# Side-chain swaps in a nanobody against a GCK domain-containing protein

The target is a GCK domain-containing protein from Lithospermum erythrorhizon.

Target sequence: MKTTVNFSVWNKLKLIAEDERERKIETKVAVFKFMRDGKCSEEFNEVHKCVTQFQHNDELRKSKCSDAYLALTKCCLTHKDYYWPILLKDKRASDDFFEQLVIKHKKEREQFLQDLKRN

Starting nanobody, numbered sequentially along the chain: QVQLVESGGGLVQAGGSLKVSCAASGRTVRDYILAWFRQAPGKEREFVSGINGNGGALYADSVKGRFTISRDNTKNTVSLQMDSLKPEDTAVYYCAAIRLYFTSDFELIFELYWGQGTQVTVSS

This is the structural model for those sequences.
């Protein structure tokens, strides 16, 4: 389909969409690291393996992974002092926490690369 | 939206039994974890028992062997049978419907709904 927007506007919209997708990927990586670094890492790893194993079948994933989800849920609720960012009903507050975590990881990676260049 | 209403609380003597129930409305909760929490005066709300859509169940150590959780997906309900009750089981018991899962795109989703609670009092 030929769009009704001019070519320059179309390219800007495409770049905005790609930037948003990349930020979502970075946030998912931050959530993954956060879950793995906490006391519920084993429960999280079991959920991750199960979801990956059944990723192409929604109904089977629901049934086969339900025990893993129960264990992870119990563990996270037991350790709320650490896991509170994923247990918030306020999605904006949860998103803000992980966006700041992404910024921290980027600063740490930049410092690590600078240290390598000195050596 | 999910709304949860507990029932069946009351006063019972130590060593006795009581069954609390929770009815969900607004949508079916078949793929939610249904759970019971309790809160004694001056204490934090604590996990008691949870049951997934397949009937897999977990219990807090303090109630294991005495309490039995069950669900009826046709009636959209969860129940907790409490046997061998002790004075330390005295609390407000809250029903919860929980969904913590990852989408196929590995995005974390958390949903939690609470009931208003039902009082259970175990006298000496």
């Amino acid at each position: 389909m030929k769009t009704t927007v001019n070519f320059s506007v179309w390219n800007k919209l495409k770049l905005i969409a790609e930037d948003e997708r990349e930020r979502k990927i970075e946030t998912k990586v931050a959530v993954f690291k956060f879950m793995r670094d906490g006391k519920c890492s084993e429960e999280f790893n079991e959920v991750h393996k199960c979801v990956t194993q059944f990723q192409h079948n929604d109904e089977l994933r629901k049934s086969k992974c339900s025990d893993a989800y129960l264990a992870l849920t119990k563990c996270c609720l037991t350790h709320k002092d650490y896991y509170w960012p994923i247990l918030l009903k306020d999605k904006r507050a949860s998103d803000d926490f992980f966006e700041q975590l992404v910024i921290k990881h980027k600063k740490e990676r930049e410092q690590f690369l600078q240290d390598l260049k000195r050596n | 939206q999910v709304q949860l209403v507990e029932s069946g609380g009351g006063l019972v003597q130590a060593g006795g039994s009581l069954k609390v129930s929770c009815a969900a409305s607004g949508r079916t909760v078949r793929d939610y974890i249904l759970a019971w929490f309790r809160q004694a005066p001056g204490k934090e709300r604590e996990f008691v028992s949870g049951i997934n859509g397949n009937g897999g169940a977990l219990y807090a150590d303090s109630v294991k062997g005495r309490f039995t959780i069950s669900r009826d997906n046709t009636k959209n309900t969860v129940s907790l049978q409490m046997d061998s009750l002790k004075p330390e089981d005295t609390a407000v018991y809250y029903c919860a419907a929980i969904r913590l899962y990852f989408t196929s795109d590995f995005e974390l989703i958390f949903e939690l709904y609470w009931g208003q609670g039902t009082q259970v009092t175990v006298s000496s």

All structures and outcomes here are computed rather than measured, so every statement about binding is a prediction drawn from a modelled interface.

1. Ile33 to Leu, in the binder's CDR1, is predicted to diminish binding sharply. Ile33 rests against target Leu70 and Thr73, whereas the mutant cannot be placed reliably on the target. The two side chains are the same size but branch at different carbons, which suggests that shape matters here as well as hydrophobicity. The starting design remains the current lead.

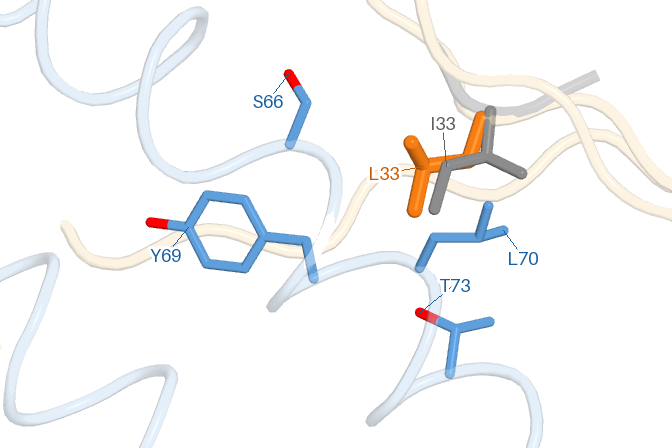
Ile33 to Leu, with the old side chain in gray, the new one in orange, and target Ser66, Tyr69, Leu70 and Thr73 in blue. Throughout, dashed lines are the polar contacts of just the one model drawn; the text counts only contacts that most of the models share.

2. Phe102 to Leu, in CDR3, is predicted to boost binding greatly. The phenylalanine ring lies against target Phe44, while leucine settles among the helical target residues Phe32, Val47, His48 and Val51. A smaller, nonplanar side chain probably fits this largely nonpolar patch better. Elsewhere, binder Leu100 reaches target Ile86, and binder Tyr59 and Ser104 gain backbone hydrogen bonds to target Lys74 and Gln55, although binder Asn54 loses its bond to target Ser66. This mutant becomes the current lead.

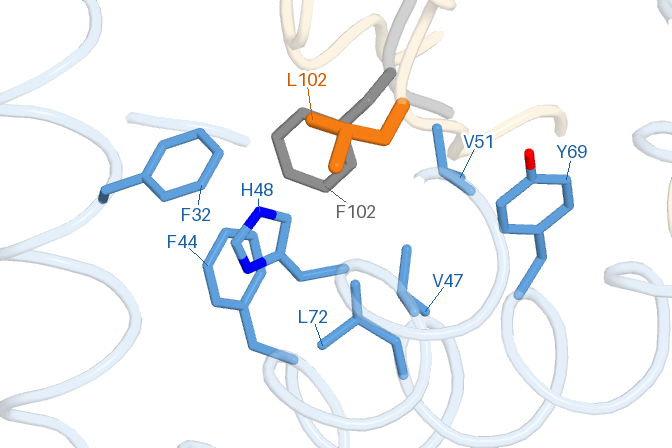
Phe102 to Leu, among target residues including Phe32, Phe44, Val47, His48 and Val51.

3. With Glu107 to Arg, in CDR3, the modelled interaction gets weaker. Glutamate lies against target Lys91 and forms a salt bridge with it, despite sitting near the like charge of target Asp95. Arginine finds no lasting partner, and binder Leu100 comes away from target Thr73 and Ile86. Reversing the charge apparently costs more at the lysine than it saves at the aspartate, and Glu107 stays.

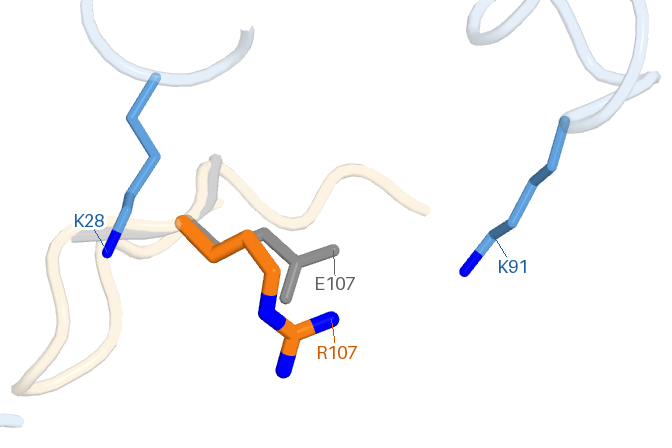
Glu107 to Arg, with target Lys28 and Lys91.

4. Tyr101 to Val and Phe106 to Thr, made together in CDR3, are predicted to be very harmful. Tyr101 leans on target Tyr69, which valine hardly reaches. Phe106 is in contact with target Phe32, His48, Val51 and Gln55, while threonine only grazes target Lys28. Replacing broad rings with short, branched side chains probably leaves this surface poorly covered, though the blame cannot be divided between the swaps. Neither is kept.

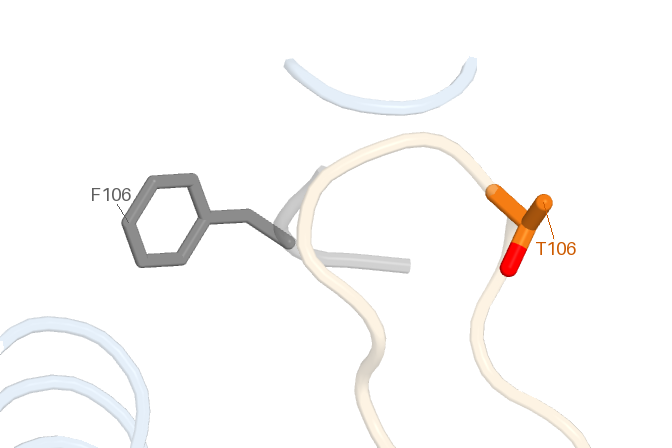
Phe106 to Thr, with the old binder laid onto the new pose and no target residue near enough to draw.

5. Ile98 to Leu and Leu100 to Gln, both in CDR3, are predicted to diminish binding severely. In the current lead, Ile98 meets target Thr73, and Leu100 lies against target Leu72, Thr73 and Ile86. The mutant yields no trustworthy complex to inspect. A polar amide among mostly nonpolar neighbours is one plausible cause, and altered branching at position 98 is another. Both swaps are dropped.

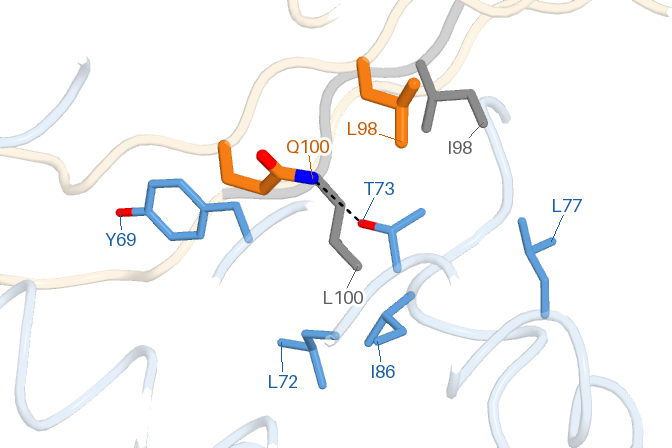
Ile98 to Leu and Leu100 to Gln, with target Tyr69, Leu72, Thr73, Leu77 and Ile86.

6. With Tyr101 to Arg and Phe106 to Tyr, in CDR3, the modelled interaction gets stronger. Arginine is long enough to rest on target Tyr69, as the old ring does. Tyr106 keeps the contacts with target Phe32, His48 and Gln55, gives up Val51, and adds a hydrogen bond to target Thr52. Retaining a ring while adding a hydroxyl is an appealing explanation, but neither swap is tested alone, so the credit belongs to the pair. Both enter the current lead.

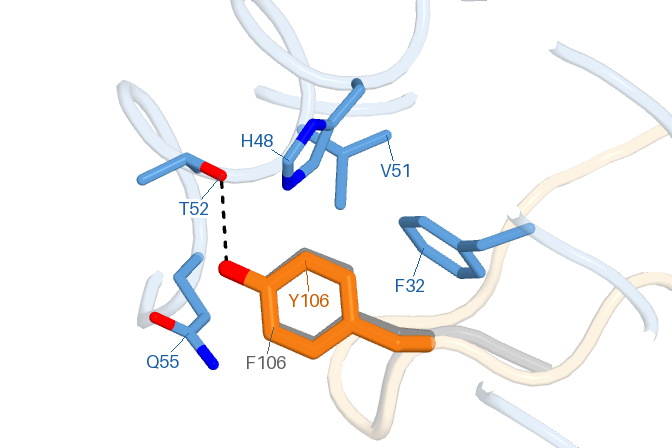
Phe106 to Tyr, with target Phe32, His48, Val51, Thr52 and Gln55.

7. Phe110 to Trp and Leu112 to Ile, late in CDR3, are predicted to be harmful. Phe110 covers target Leu87 and Leu88. The larger tryptophan leaves Leu88, spreads over target Thr73, Leu77, Ile86 and Leu87, and hydrogen-bonds to the Leu87 backbone. Either residue at binder position 112 only brushes target Lys89. Binder Leu100 loses target Ile86, perhaps through crowding, but the contacts do not clearly explain the result. The current lead is unchanged.

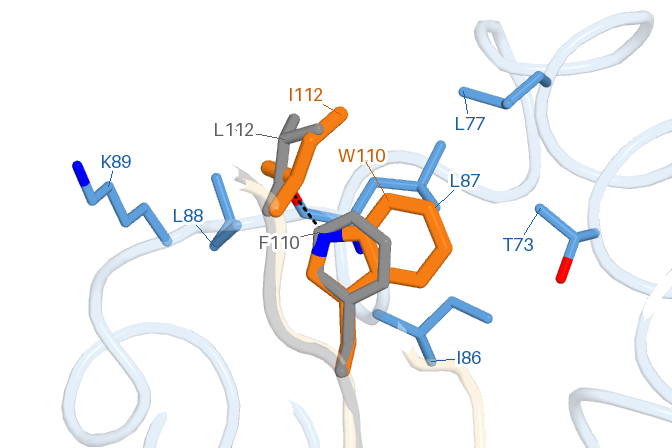
Phe110 to Trp and Leu112 to Ile, with target Thr73, Leu77 and Ile86 through Lys89.

8. Glu107 to Arg, now made alongside Arg101 and Tyr106, is predicted to diminish binding greatly. This time arginine trades the salt bridge with target Lys91 for one with target Asp95, and lies against target Phe98. Meanwhile binder Leu100 loses target Thr73 and Ile86, and takes over the contact with target Tyr69 from binder Arg101. Reaching the new partner may pull CDR3 out of its better arrangement. The glutamate is retained.

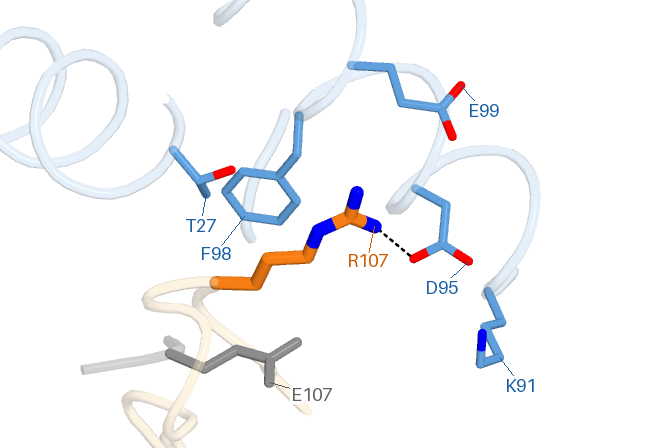
Glu107 to Arg, with target Thr27, Lys91, Asp95, Phe98 and Glu99.

9. After Leu100 to Met, in CDR3, the modelled interaction gets much weaker. Leucine nestles among target Leu72, Thr73, Cys76 and Ile86, while the methionine mutant has no dependable bound arrangement. Methionine is also hydrophobic, but it is longer, unbranched and more flexible, so the site seems to favor leucine's compact shape. Leu100 stays.

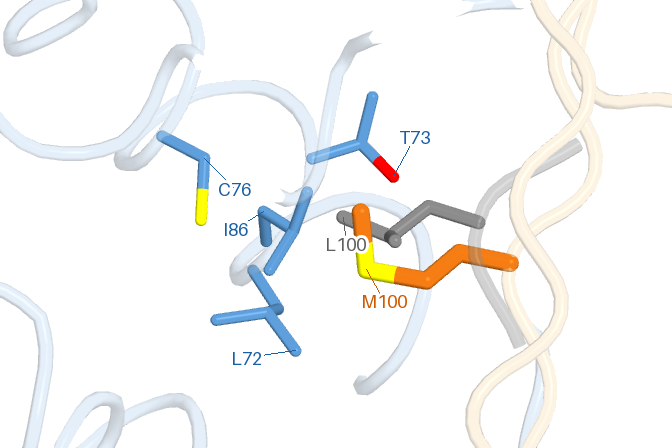
Leu100 to Met, with target Leu72, Thr73, Cys76 and Ile86.

10. Leu102 to Ile, in CDR3, is predicted to be very harmful. In the current lead, leucine contacts target Phe32, Val47, His48 and Val51, and its backbone hydrogen-bonds to target Tyr69. With isoleucine, the binder's position on the target becomes uncertain. Branching next to the backbone may strain the loop or miss the pocket. Since phenylalanine also does far worse than leucine, both size and shape appear to count, and leucine is kept.

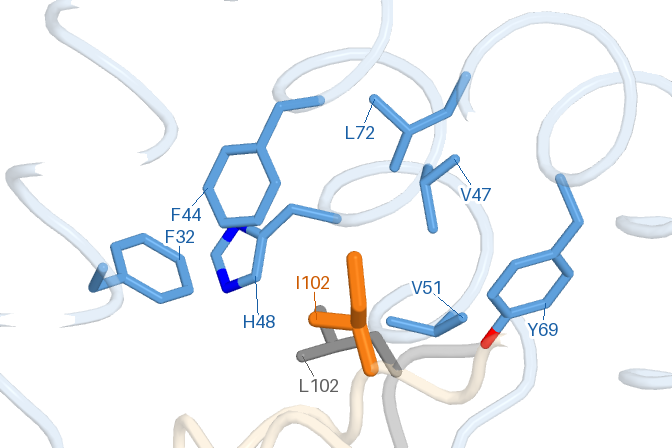
Leu102 to Ile, among target residues including Phe32, Val47, His48, Val51 and Tyr69.

11. Leu108 to Gly, in CDR3, is predicted to diminish binding steeply. Leucine sits against a nonpolar cluster of target Val31, Met35 and Ile86, and no convincing complex emerges without it. Glycine removes the side chain and frees the backbone, so both lost packing and a floppier loop may contribute. The swap is discarded.

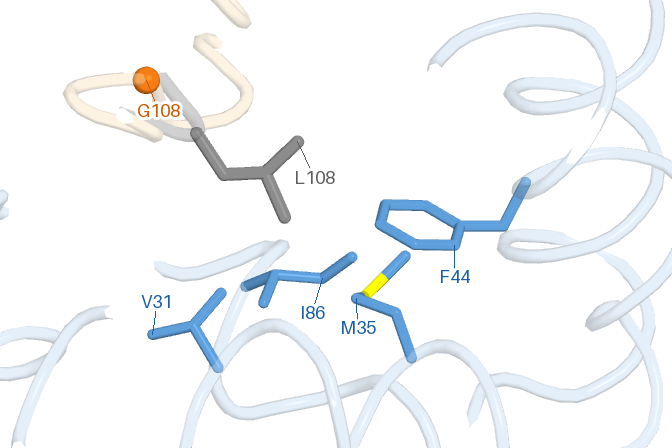
Leu108 to Gly, with target Val31, Met35, Phe44 and Ile86.

12. Leu58 to Val, in CDR2, is predicted to be helpful. Valine touches the same target residues as leucine, Leu70 and Lys74. Binder Phe47, in the framework, gains contact with target Leu77, while binder Leu100 and Glu107 lose their packing against target Thr73 and Lys91, respectively. The shorter side chain may let the framework settle closer to the target helix. Val58 joins the current lead.

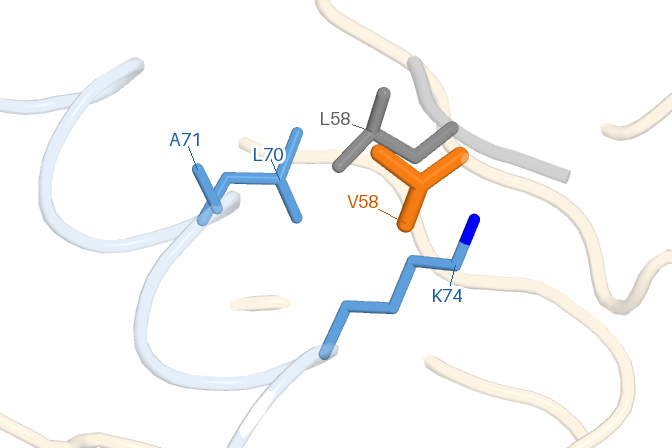
Leu58 to Val, with target Leu70, Ala71 and Lys74.

13. Gly56 to Arg, in CDR2, is predicted to be harmless, with no clear gain. Glycine scarcely meets target Asp67 and Leu70, whereas arginine lies against both, though without a salt bridge to the aspartate. The added contact may only just repay the cost of restraining a long, flexible side chain. The current lead keeps Gly56.

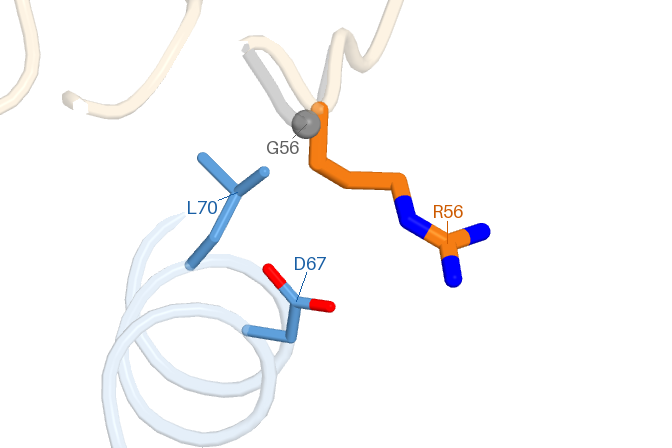
Gly56 to Arg, with target Asp67 and Leu70.

14. With Leu112 to Glu, in CDR3, the modelled interaction gets weaker. Glutamate makes fuller contact with target Lys89 than leucine does, but the opposite charges form no salt bridge. Along the loop, binder Arg101 loses target Tyr69, binder Ser104 loses its hydrogen bond to target Gln55, and binder Leu108 exchanges target Ile86 for Phe44. A change at the rim seems to disturb more central contacts, and it is not carried forward.

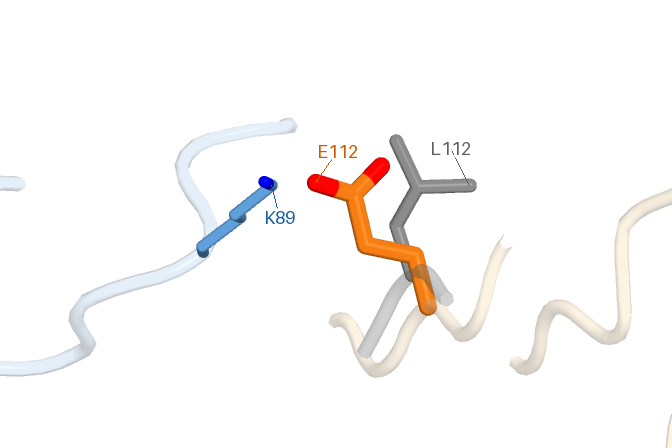
Leu112 to Glu, beside target Lys89.

15. Tyr59 to Phe, in CDR2, leaves the modelled interaction about the same. Both residues hydrogen-bond to target Lys74 through the binder's backbone, which probably explains why removing the side-chain hydroxyl matters so little. The current lead retains the tyrosine.

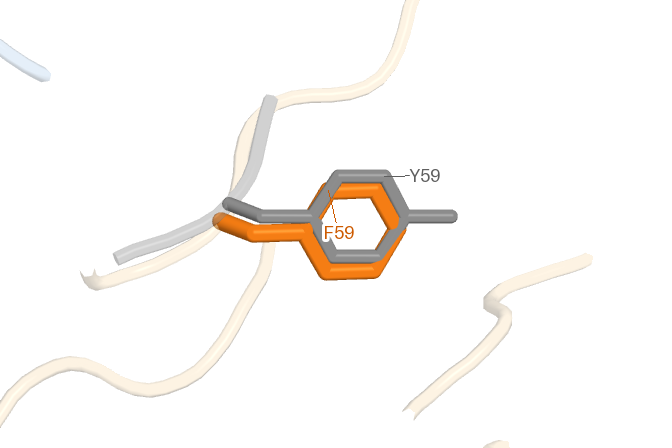
Tyr59 to Phe, with no target residue near enough to draw.

16. Glu107 to Arg and Leu112 to Glu, combined in CDR3, are predicted to be very harmful. Arginine again leaves target Lys91 for Asp95 and Phe98, and Glu112 rests on target Lys89, which leucine only skims. Binder Leu102 loses target Phe32 and Val47, and binder Phe47 loses target Leu77. Each swap also fares poorly alone, and together their new contacts apparently cannot make up for the lost hydrophobic packing. Neither is adopted.

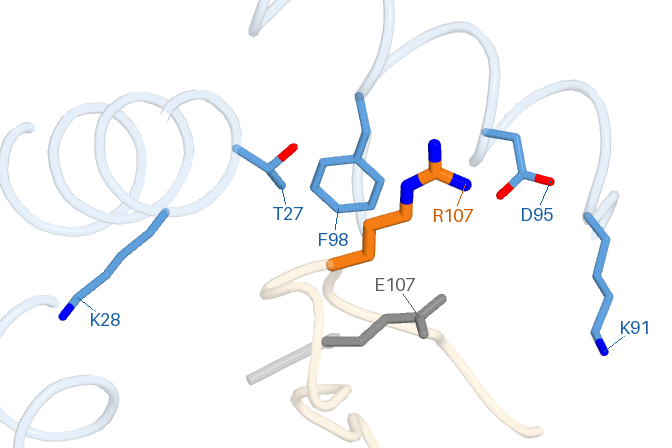
Glu107 to Arg, with target Thr27, Lys28, Lys91, Asp95 and Phe98.

17. Leu100 to Tyr and Leu108 to Trp, both in CDR3, are predicted to diminish binding drastically. Leu100 contacts target Leu72 and Ile86, and Leu108 contacts target Val31, Met35 and the same Ile86. The mutant cannot be positioned with any certainty. Bulky rings may overfill spaces that suit leucine, although either swap alone could be responsible. Both leucines remain.

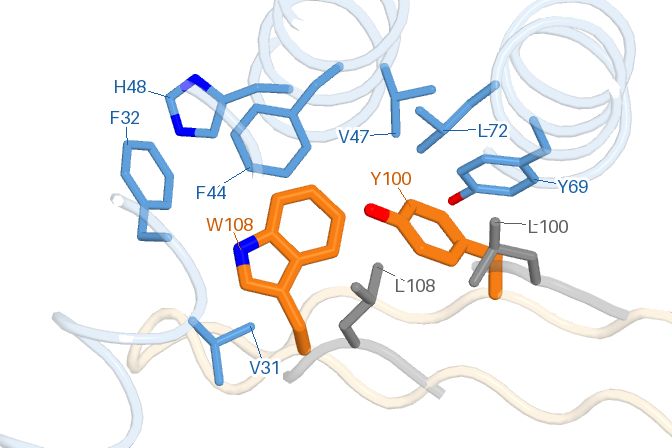
Leu100 to Tyr and Leu108 to Trp, among target residues including Val31, Phe32, Phe44, Tyr69 and Leu72.

The best design overall is mutant 12, which carries Leu58 to Val, Tyr101 to Arg, Phe102 to Leu and Phe106 to Tyr. It is predicted to bind far better than the starting nanobody, and its interface is modelled with confidence.

Final sequence: QVQLVESGGGLVQAGGSLKVSCAASGRTVRDYILAWFRQAPGKEREFVSGINGNGGAVYADSVKGRFTISRDNTKNTVSLQMDSLKPEDTAVYYCAAIRLRLTSDYELIFELYWGQGTQVTVSS

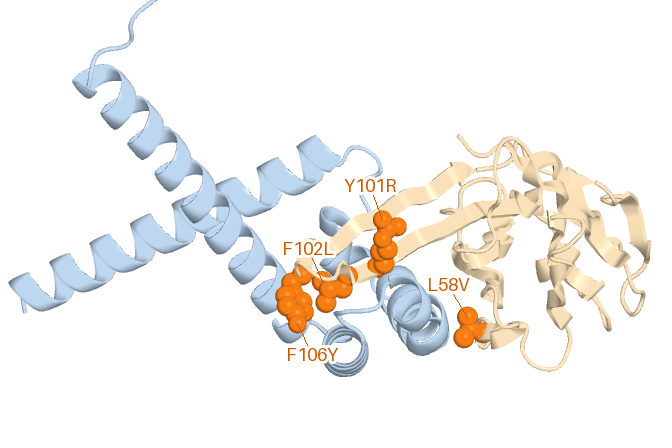
The whole final complex, with the target in pale blue, the binder in pale orange and the side chains that differ from the start as orange spheres.

Against this target, the predictions favor a CDR3 that fits leucines into nonpolar patches. Binder Leu102 sits among target Phe32, Phe44, Val47 and His48, binder Leu100 against target Leu72 and Ile86, and binder Leu108 against target Val31, Met35 and Ile86. Around them, larger side chains are favored: Arg101 on target Tyr69, paired with Tyr106 and its hydrogen bond to target Thr52, and Phe110 over target Leu87 and Leu88. Binder position 107 does better with a negative charge facing target Lys91. Outside CDR3, the predictions favor the compact, branched Ile33 and Val58, both touching target Leu70, while binder positions 56 and 59 tolerate the swaps tried.

The predictions argue against changing the branching at binder positions 33, 100 and 102, stripping the side chain from 108, shrinking 101 and 106 together, or enlarging 100 and 108 together. They also disfavor arginine at 107, glutamate at 112, and tryptophan at 110 combined with isoleucine at 112. On the whole, they favor preserving the close fit of CDR3 over adding new contacts at its expense.